User: The target is a DUF4180 domain-containing protein from Bacteroidota.

Target sequence: MEFIEHKTKNGLVVEVKTDLVLKELQDFIDILGNAYYLGANGIVVQSQDLHNDFFELKTKLAGEILQKFSNYRQKLAIIGNYDNIESKSLNDFIRESNKFGNILFVSCLEDAFVSLQ

Starting minibinder: GLDHVDEALARIARFNPDDLPALVERVRRAKARVEANRGSPDADRDRDRLVDLFFRALFRKAELEDEEQ

Backbone model:
Amino acid sequence: MEFIEHKTKNGLVVEVKTDLVLKELQDFIDILGNAYYLGANGIVVQSQDLHNDFFELKTKLAGEILQKFSNYRQKLAIIGNYDNIESKSLNDFIRESNKFGNILFVSCLEDAFVSLQ
Amino acid sequence: GLDHVDEALARIARFNPDDLPALVERVRRAKARVEANRGSPDADRDRDRLVDLFFRALFRKAELEDEEQ
Repeated sequence: MEFIEHKTKNGLVVEVKTDLVLKELQDFIDILGNAYYLGANGIVVQSQDLHNDFFELKTKLAGEILQKFSNYRQKLAIIGNYDNIESKSLNDFIRESNKFGNILFVSCLEDAFVSLQ
Repeated sequence: GLDHVDEALARIARFNPDDLPALVERVRRAKARVEANRGSPDADRDRDRLVDLFFRALFRKAELEDEEQ
């Protein structure tokens, strides 16, 4: 797992590069710890690096991760394609999460940098 | 703003299991506290409580929708 540092107007953004699947809450706790050590003001991951359980709301994984990032005062941007989601519940979660701004669902890295401000 | 919370709570409140009206009311009180205490030393704590309660309510709604399908 690598942490790519991006200096932005509003501080350091850390992009997570991994070929391993991020599948449980501990993986995000580890990311939060590394980002804190680096002095990050935001964290970016790719949606394809997340286990499908994240997008299955009944597993509670997304909720647990959202709560951890909120408690740590850290923001997460997840880059992916969200245009064709059929689940009402998942669409509701994405919409409300984007409005709160702790977990942000964006389409590209540039949008992540804008949204993490 | 927090108007999106009110809109979401209106949709959540249409589901009526015994535990959900109490949870919706807790979200409403947490929202009012955030709005009343903007700029206070407690603003971050108040927002955390709102976020926690709101997503608990949203996930409870999601469970009910999945059970209907």

Reply: All structures and binding effects here are a model's predictions, with nothing measured in the lab.

User: What do H4W and L58V do to the binder in the first round?

Reply: They bring a large predicted loss, so the starting design stays. H4 hydrogen-bonds to target E96 and rests against K99 and F100, while binder L58 covers target D92, F93 and E96. The variant has no reliable placement, so either the bulky tryptophan or the shorter valine could be responsible.

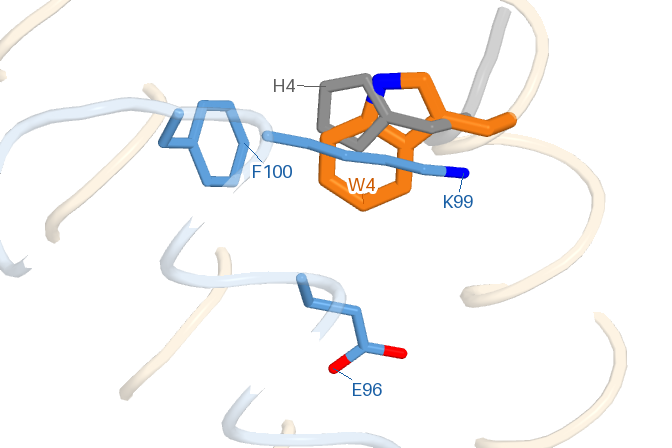
H4W beside target E96, K99 and F100, with the old side chain gray, the new one orange and target residues blue. Dashes in these pictures mark polar contacts in a single prediction; a bond that most other predictions lack is treated as absent in the text.

User: What about F54I with E63K?

Reply: Predicted binding is reduced, and both are dropped. Isoleucine keeps the phenylalanine's contact with target F100 but misses E96. Binder E63 forms a salt bridge with target K60, which a positively charged lysine cannot replace. Either loss may matter.

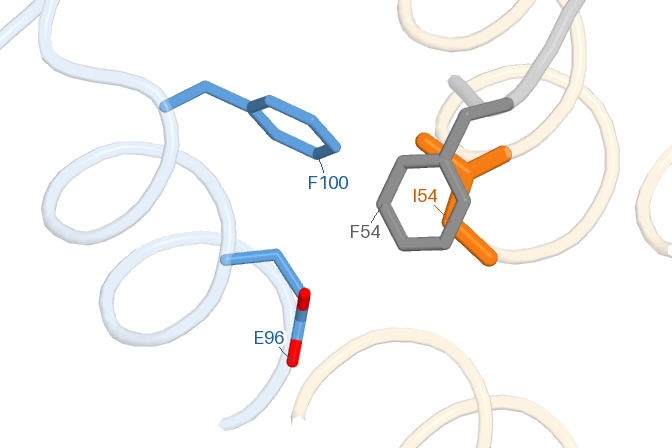
F54I with target E96 and F100.

User: And L50Q with D52E?

Reply: This pair scores far below the starting design, with no dependable binding position. Binder L50 lies against target F100, whereas D52 only grazes target Q67. Polar glutamine may suit that aromatic ring poorly, though its effect is not isolated.

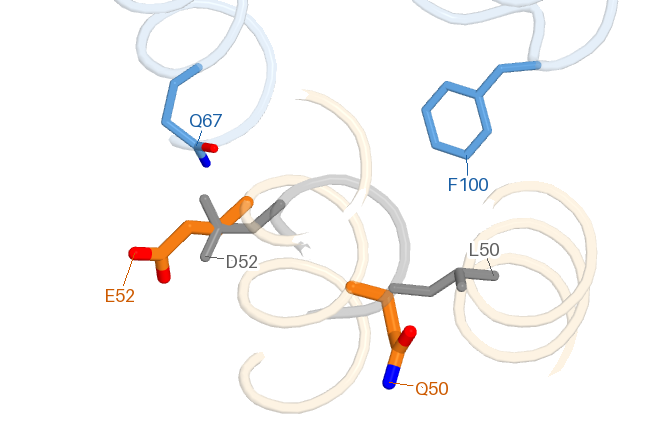
D52E and L50Q with target Q67 and F100.

User: How does P21K fare?

Reply: It is a predicted gain, making this the best design so far. Neither proline nor lysine at this spot in the binder's second helix holds a lasting contact with the target, so the contacts do not explain it.

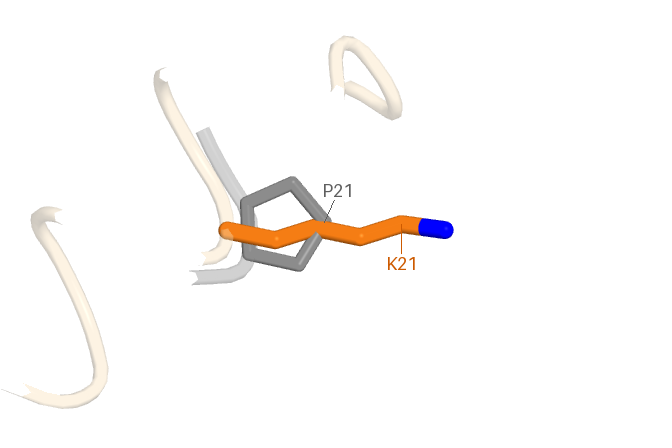
P21K, with no target residue near enough to draw.

User: What happens with F54V, F55L and K61R?

Reply: Predicted affinity is lower, so none is kept. The binder shifts, and V54 retains target F100 but loses E96. Binder F55 spans target L66, F93, E96, S97 and F100, while leucine reaches only the last two. R61 loses the lysine's salt bridge to target D92. The smaller hydrophobic side chains may leave this surface underfilled.

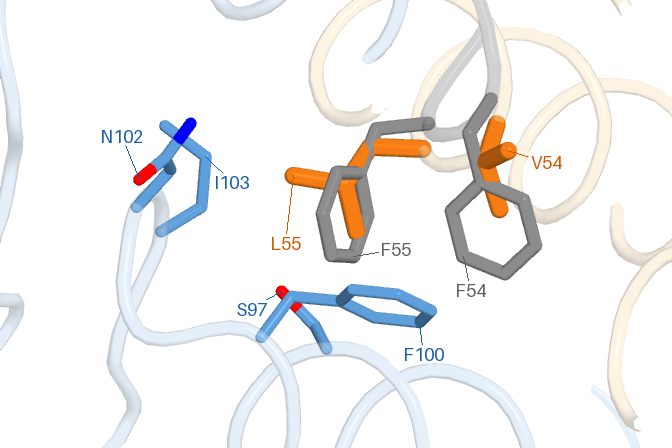
F55L and F54V near target S97, F100, N102 and I103, with the old binder laid onto the new pose.

User: Next are V51A, L58Q and F59Y.

Reply: Together they score below the best design so far. A51 still meets target F100, and Q58 keeps target F93 and E96 but loses D92. Y59 adds a hydrogen bond to target L57's backbone, while binder R47 and D48 lose theirs to target F100 and S70. The new bond may not repay those losses and the reduced hydrophobic bulk.

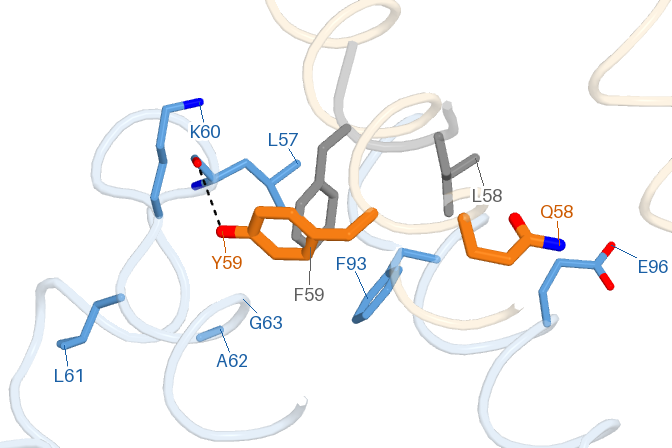
F59Y and L58Q among target L57, K60, A62, G63, F93 and E96.

User: What about F55W with A62H?

Reply: The predicted loss is large, and the model cannot place the binder with confidence. Binder F55 already fits against target L66, F93 and F100, and binder A62 just brushes target L57 and S89. Enlarging both could crowd the interface.

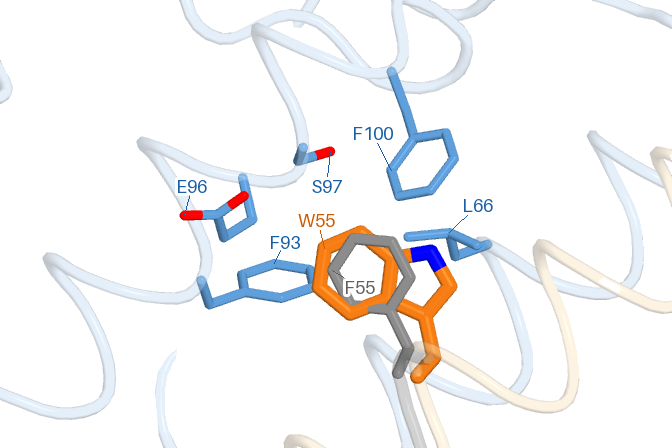
F55W with target L66, F93, E96, S97 and F100.

User: And A62Q alone?

Reply: Predicted binding is reduced, so alanine stays. Glutamine reaches further, touching target S89 and hydrogen-bonding to its backbone. Those added contacts do not account for the decline.

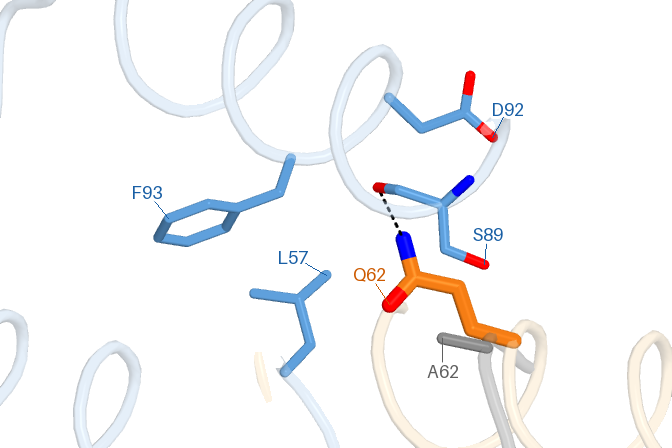
A62Q with target L57, S89, D92 and F93.

User: How do H4Q and F54Y do?

Reply: They score far below the best design so far, leaving no trustworthy pose. Both original residues contact target E96 and F100. Glutamine removes histidine's ring, and tyrosine adds a hydroxyl that may be awkward to bury, but their effects cannot be separated.

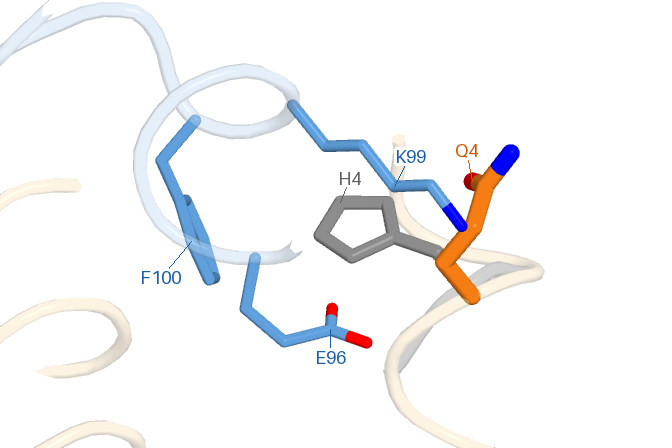
H4Q near target E96, K99 and F100, with the variant laid onto the earlier design's pose.

User: What do D18P, K21P and F59D do?

Reply: Predicted affinity is much lower, and the binder's placement becomes uncertain. Binder D18 and K21 have no stable target contacts, but K21P undoes the earlier gain and prolines can disturb a helix. Aspartate also puts a charge where binder F59 meets target L57, A62, G63 and F93, a plausibly costly setting for one.

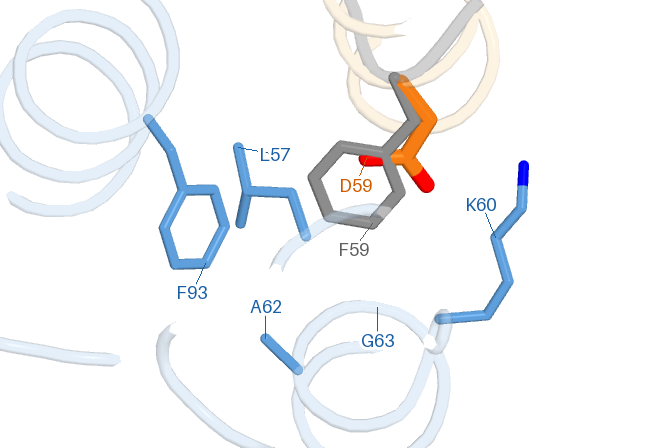
F59D near target L57, K60, A62, G63 and F93, with the variant laid onto the earlier design's pose.

User: What about V24L, F59A and K61E?

Reply: Predicted binding is improved, and all three enter the best design so far. L24 reaches target E96, which valine did not. A59 gives up the ring's contacts and only skims target L57. E61 trades a salt bridge with target D92 for a like-charge pairing.

Two of those changes look costly, but the binder repositions. Its H4 and V5 leave target F100, while in its second helix R28 meets target K99 and K31 hydrogen-bonds to target F100's backbone. The new arrangement may explain the gain, though no single mutation can be credited.

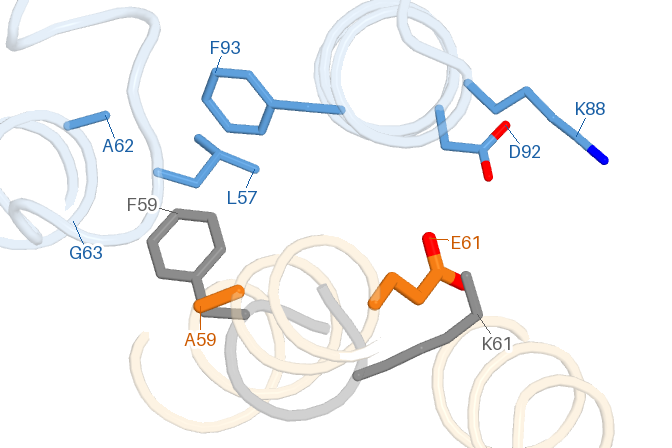
F59A and K61E with target L57, A62, G63, K88, D92 and F93.

User: What does A59Y do from there?

Reply: It gives a predicted loss, so alanine remains. Tyrosine contacts target L57, K60, G63 and F93 and hydrogen-bonds to G63's backbone. However, the binder moves again: its H4 regains target K99 and F100, which its R28 and K31 let go. A large ring here seems to favor the earlier arrangement.

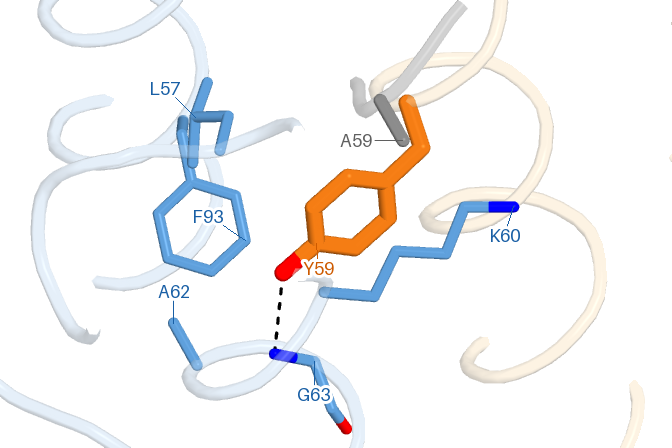
A59Y with target L57, K60, A62, G63 and F93.

User: And F55L with A62Y?

Reply: That variant scores far below the best design so far and has no convincing docked position. Binder F55 now sits against target L57, K60, A62 and G63, and binder A62 against target L57. Leucine may underfill the first site, or tyrosine may crowd the second.

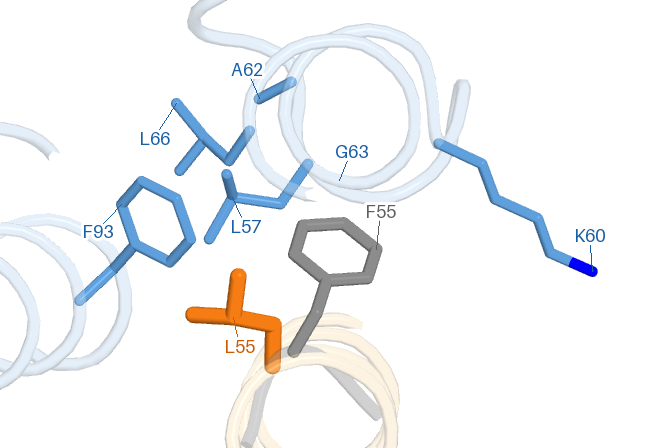
F55L with target L57, K60, A62, G63, L66 and F93.

User: How about L50I and E61D?

Reply: Predicted binding is sharply reduced, with no reliable pose. Binder L50 hardly reaches target F100, and binder E61 sits near the like-charged target D92, so the contacts explain little. Both replacements are less favorable in helices, which might unsettle the binder's third helix.

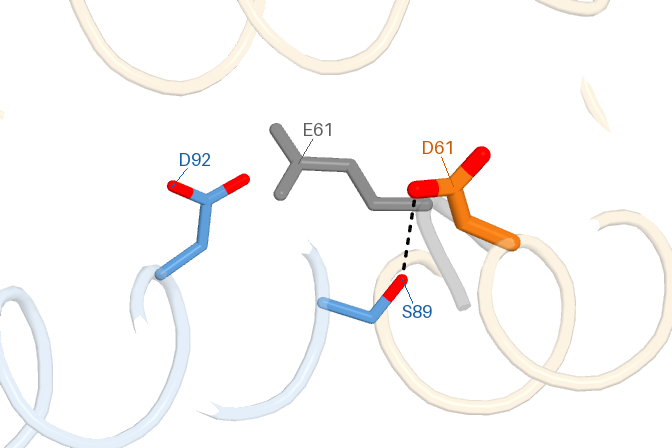
E61D with target S89 and D92.

User: What happens with R14E and A62Q?

Reply: Predicted affinity is higher, and this becomes the best design so far. Binder position 14 stays clear of the target either way. Alanine touches only target L57, whereas Q62 also meets target S89 and hydrogen-bonds to the backbones of target F55 and L57. A62Q was a predicted loss earlier, so the new pose may be what lets its amide find these partners, although R14E could contribute too.

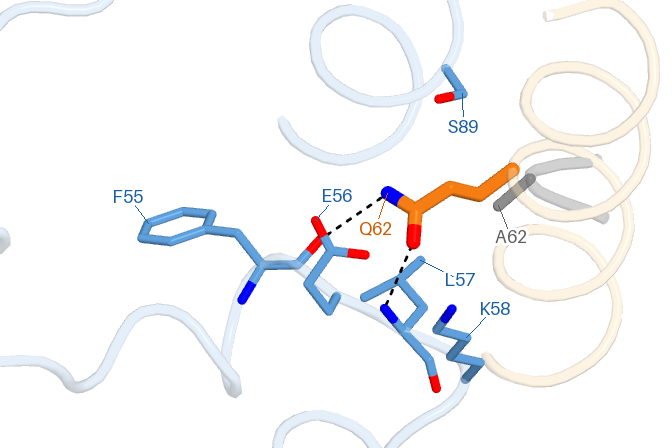
A62Q with target F55, E56, L57, K58 and S89.

User: What about E67Q?

Reply: Predicted binding is essentially unchanged, and the mutation is not kept. Neither side chain engages the target consistently, although binder E61 picks up a contact with target S89.

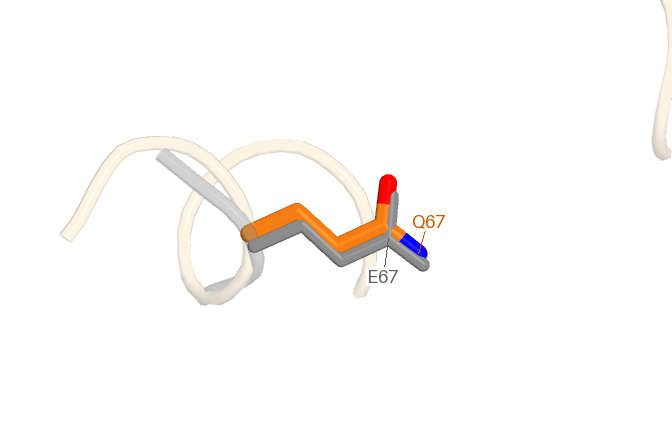
E67Q, with no target residue near enough to draw.

User: And Q62N?

Reply: It scores about level with the best design so far, so glutamine stays. The shorter asparagine still touches target L57 but exchanges the backbone hydrogen bonds for one to target S89. Either amide appears to suit this pose.

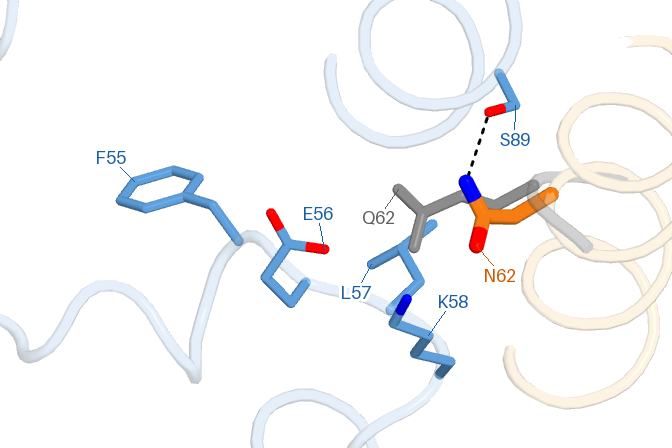
Q62N with target F55, E56, L57, K58 and S89.

User: Which design is best overall?

Reply: The one carrying R14E, P21K, V24L, F59A, K61E and A62Q. It scores far above the start, and its interface is predicted with confidence.

Final sequence: GLDHVDEALARIAEFNPDDLKALLERVRRAKARVEANRGSPDADRDRDRLVDLFFRALAREQELEDEEQ

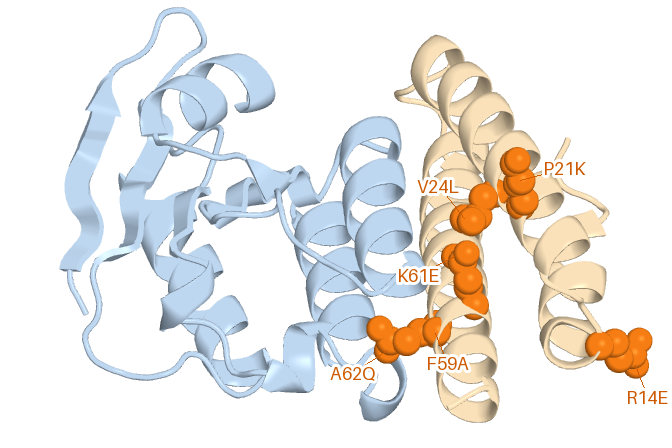
The final complex, with the target pale blue, the binder pale orange and side chains that differ from the start as orange spheres.

User: What does this target want from a binder?

Reply: The predictions favor a hydrophobic helix face across target L57, L66, F93 and F100, supplied by binder V51, F54, F55 and L58. Every variant altering these fared worse, though always with several mutations at once. From the binder's second helix, L24 and R28 reach target E96 and K99, and K31 hydrogen-bonds to target F100 and N102.

Polar groups hold the edges. Binder D44 and E61 form salt bridges with target R73 and K88, and binder R47 and E65 hydrogen-bond to target S70 and the S87 to S89 stretch. In this pose, the predictions favor a small residue at binder position 59 and an amide at 62.

They argue against tyrosine at binder position 59 and, less certainly, against aspartate there, bulky rings at 62 or replacing L50. Extra contacts alone are a poor guide, since a side chain that adds them can also shift the whole binder.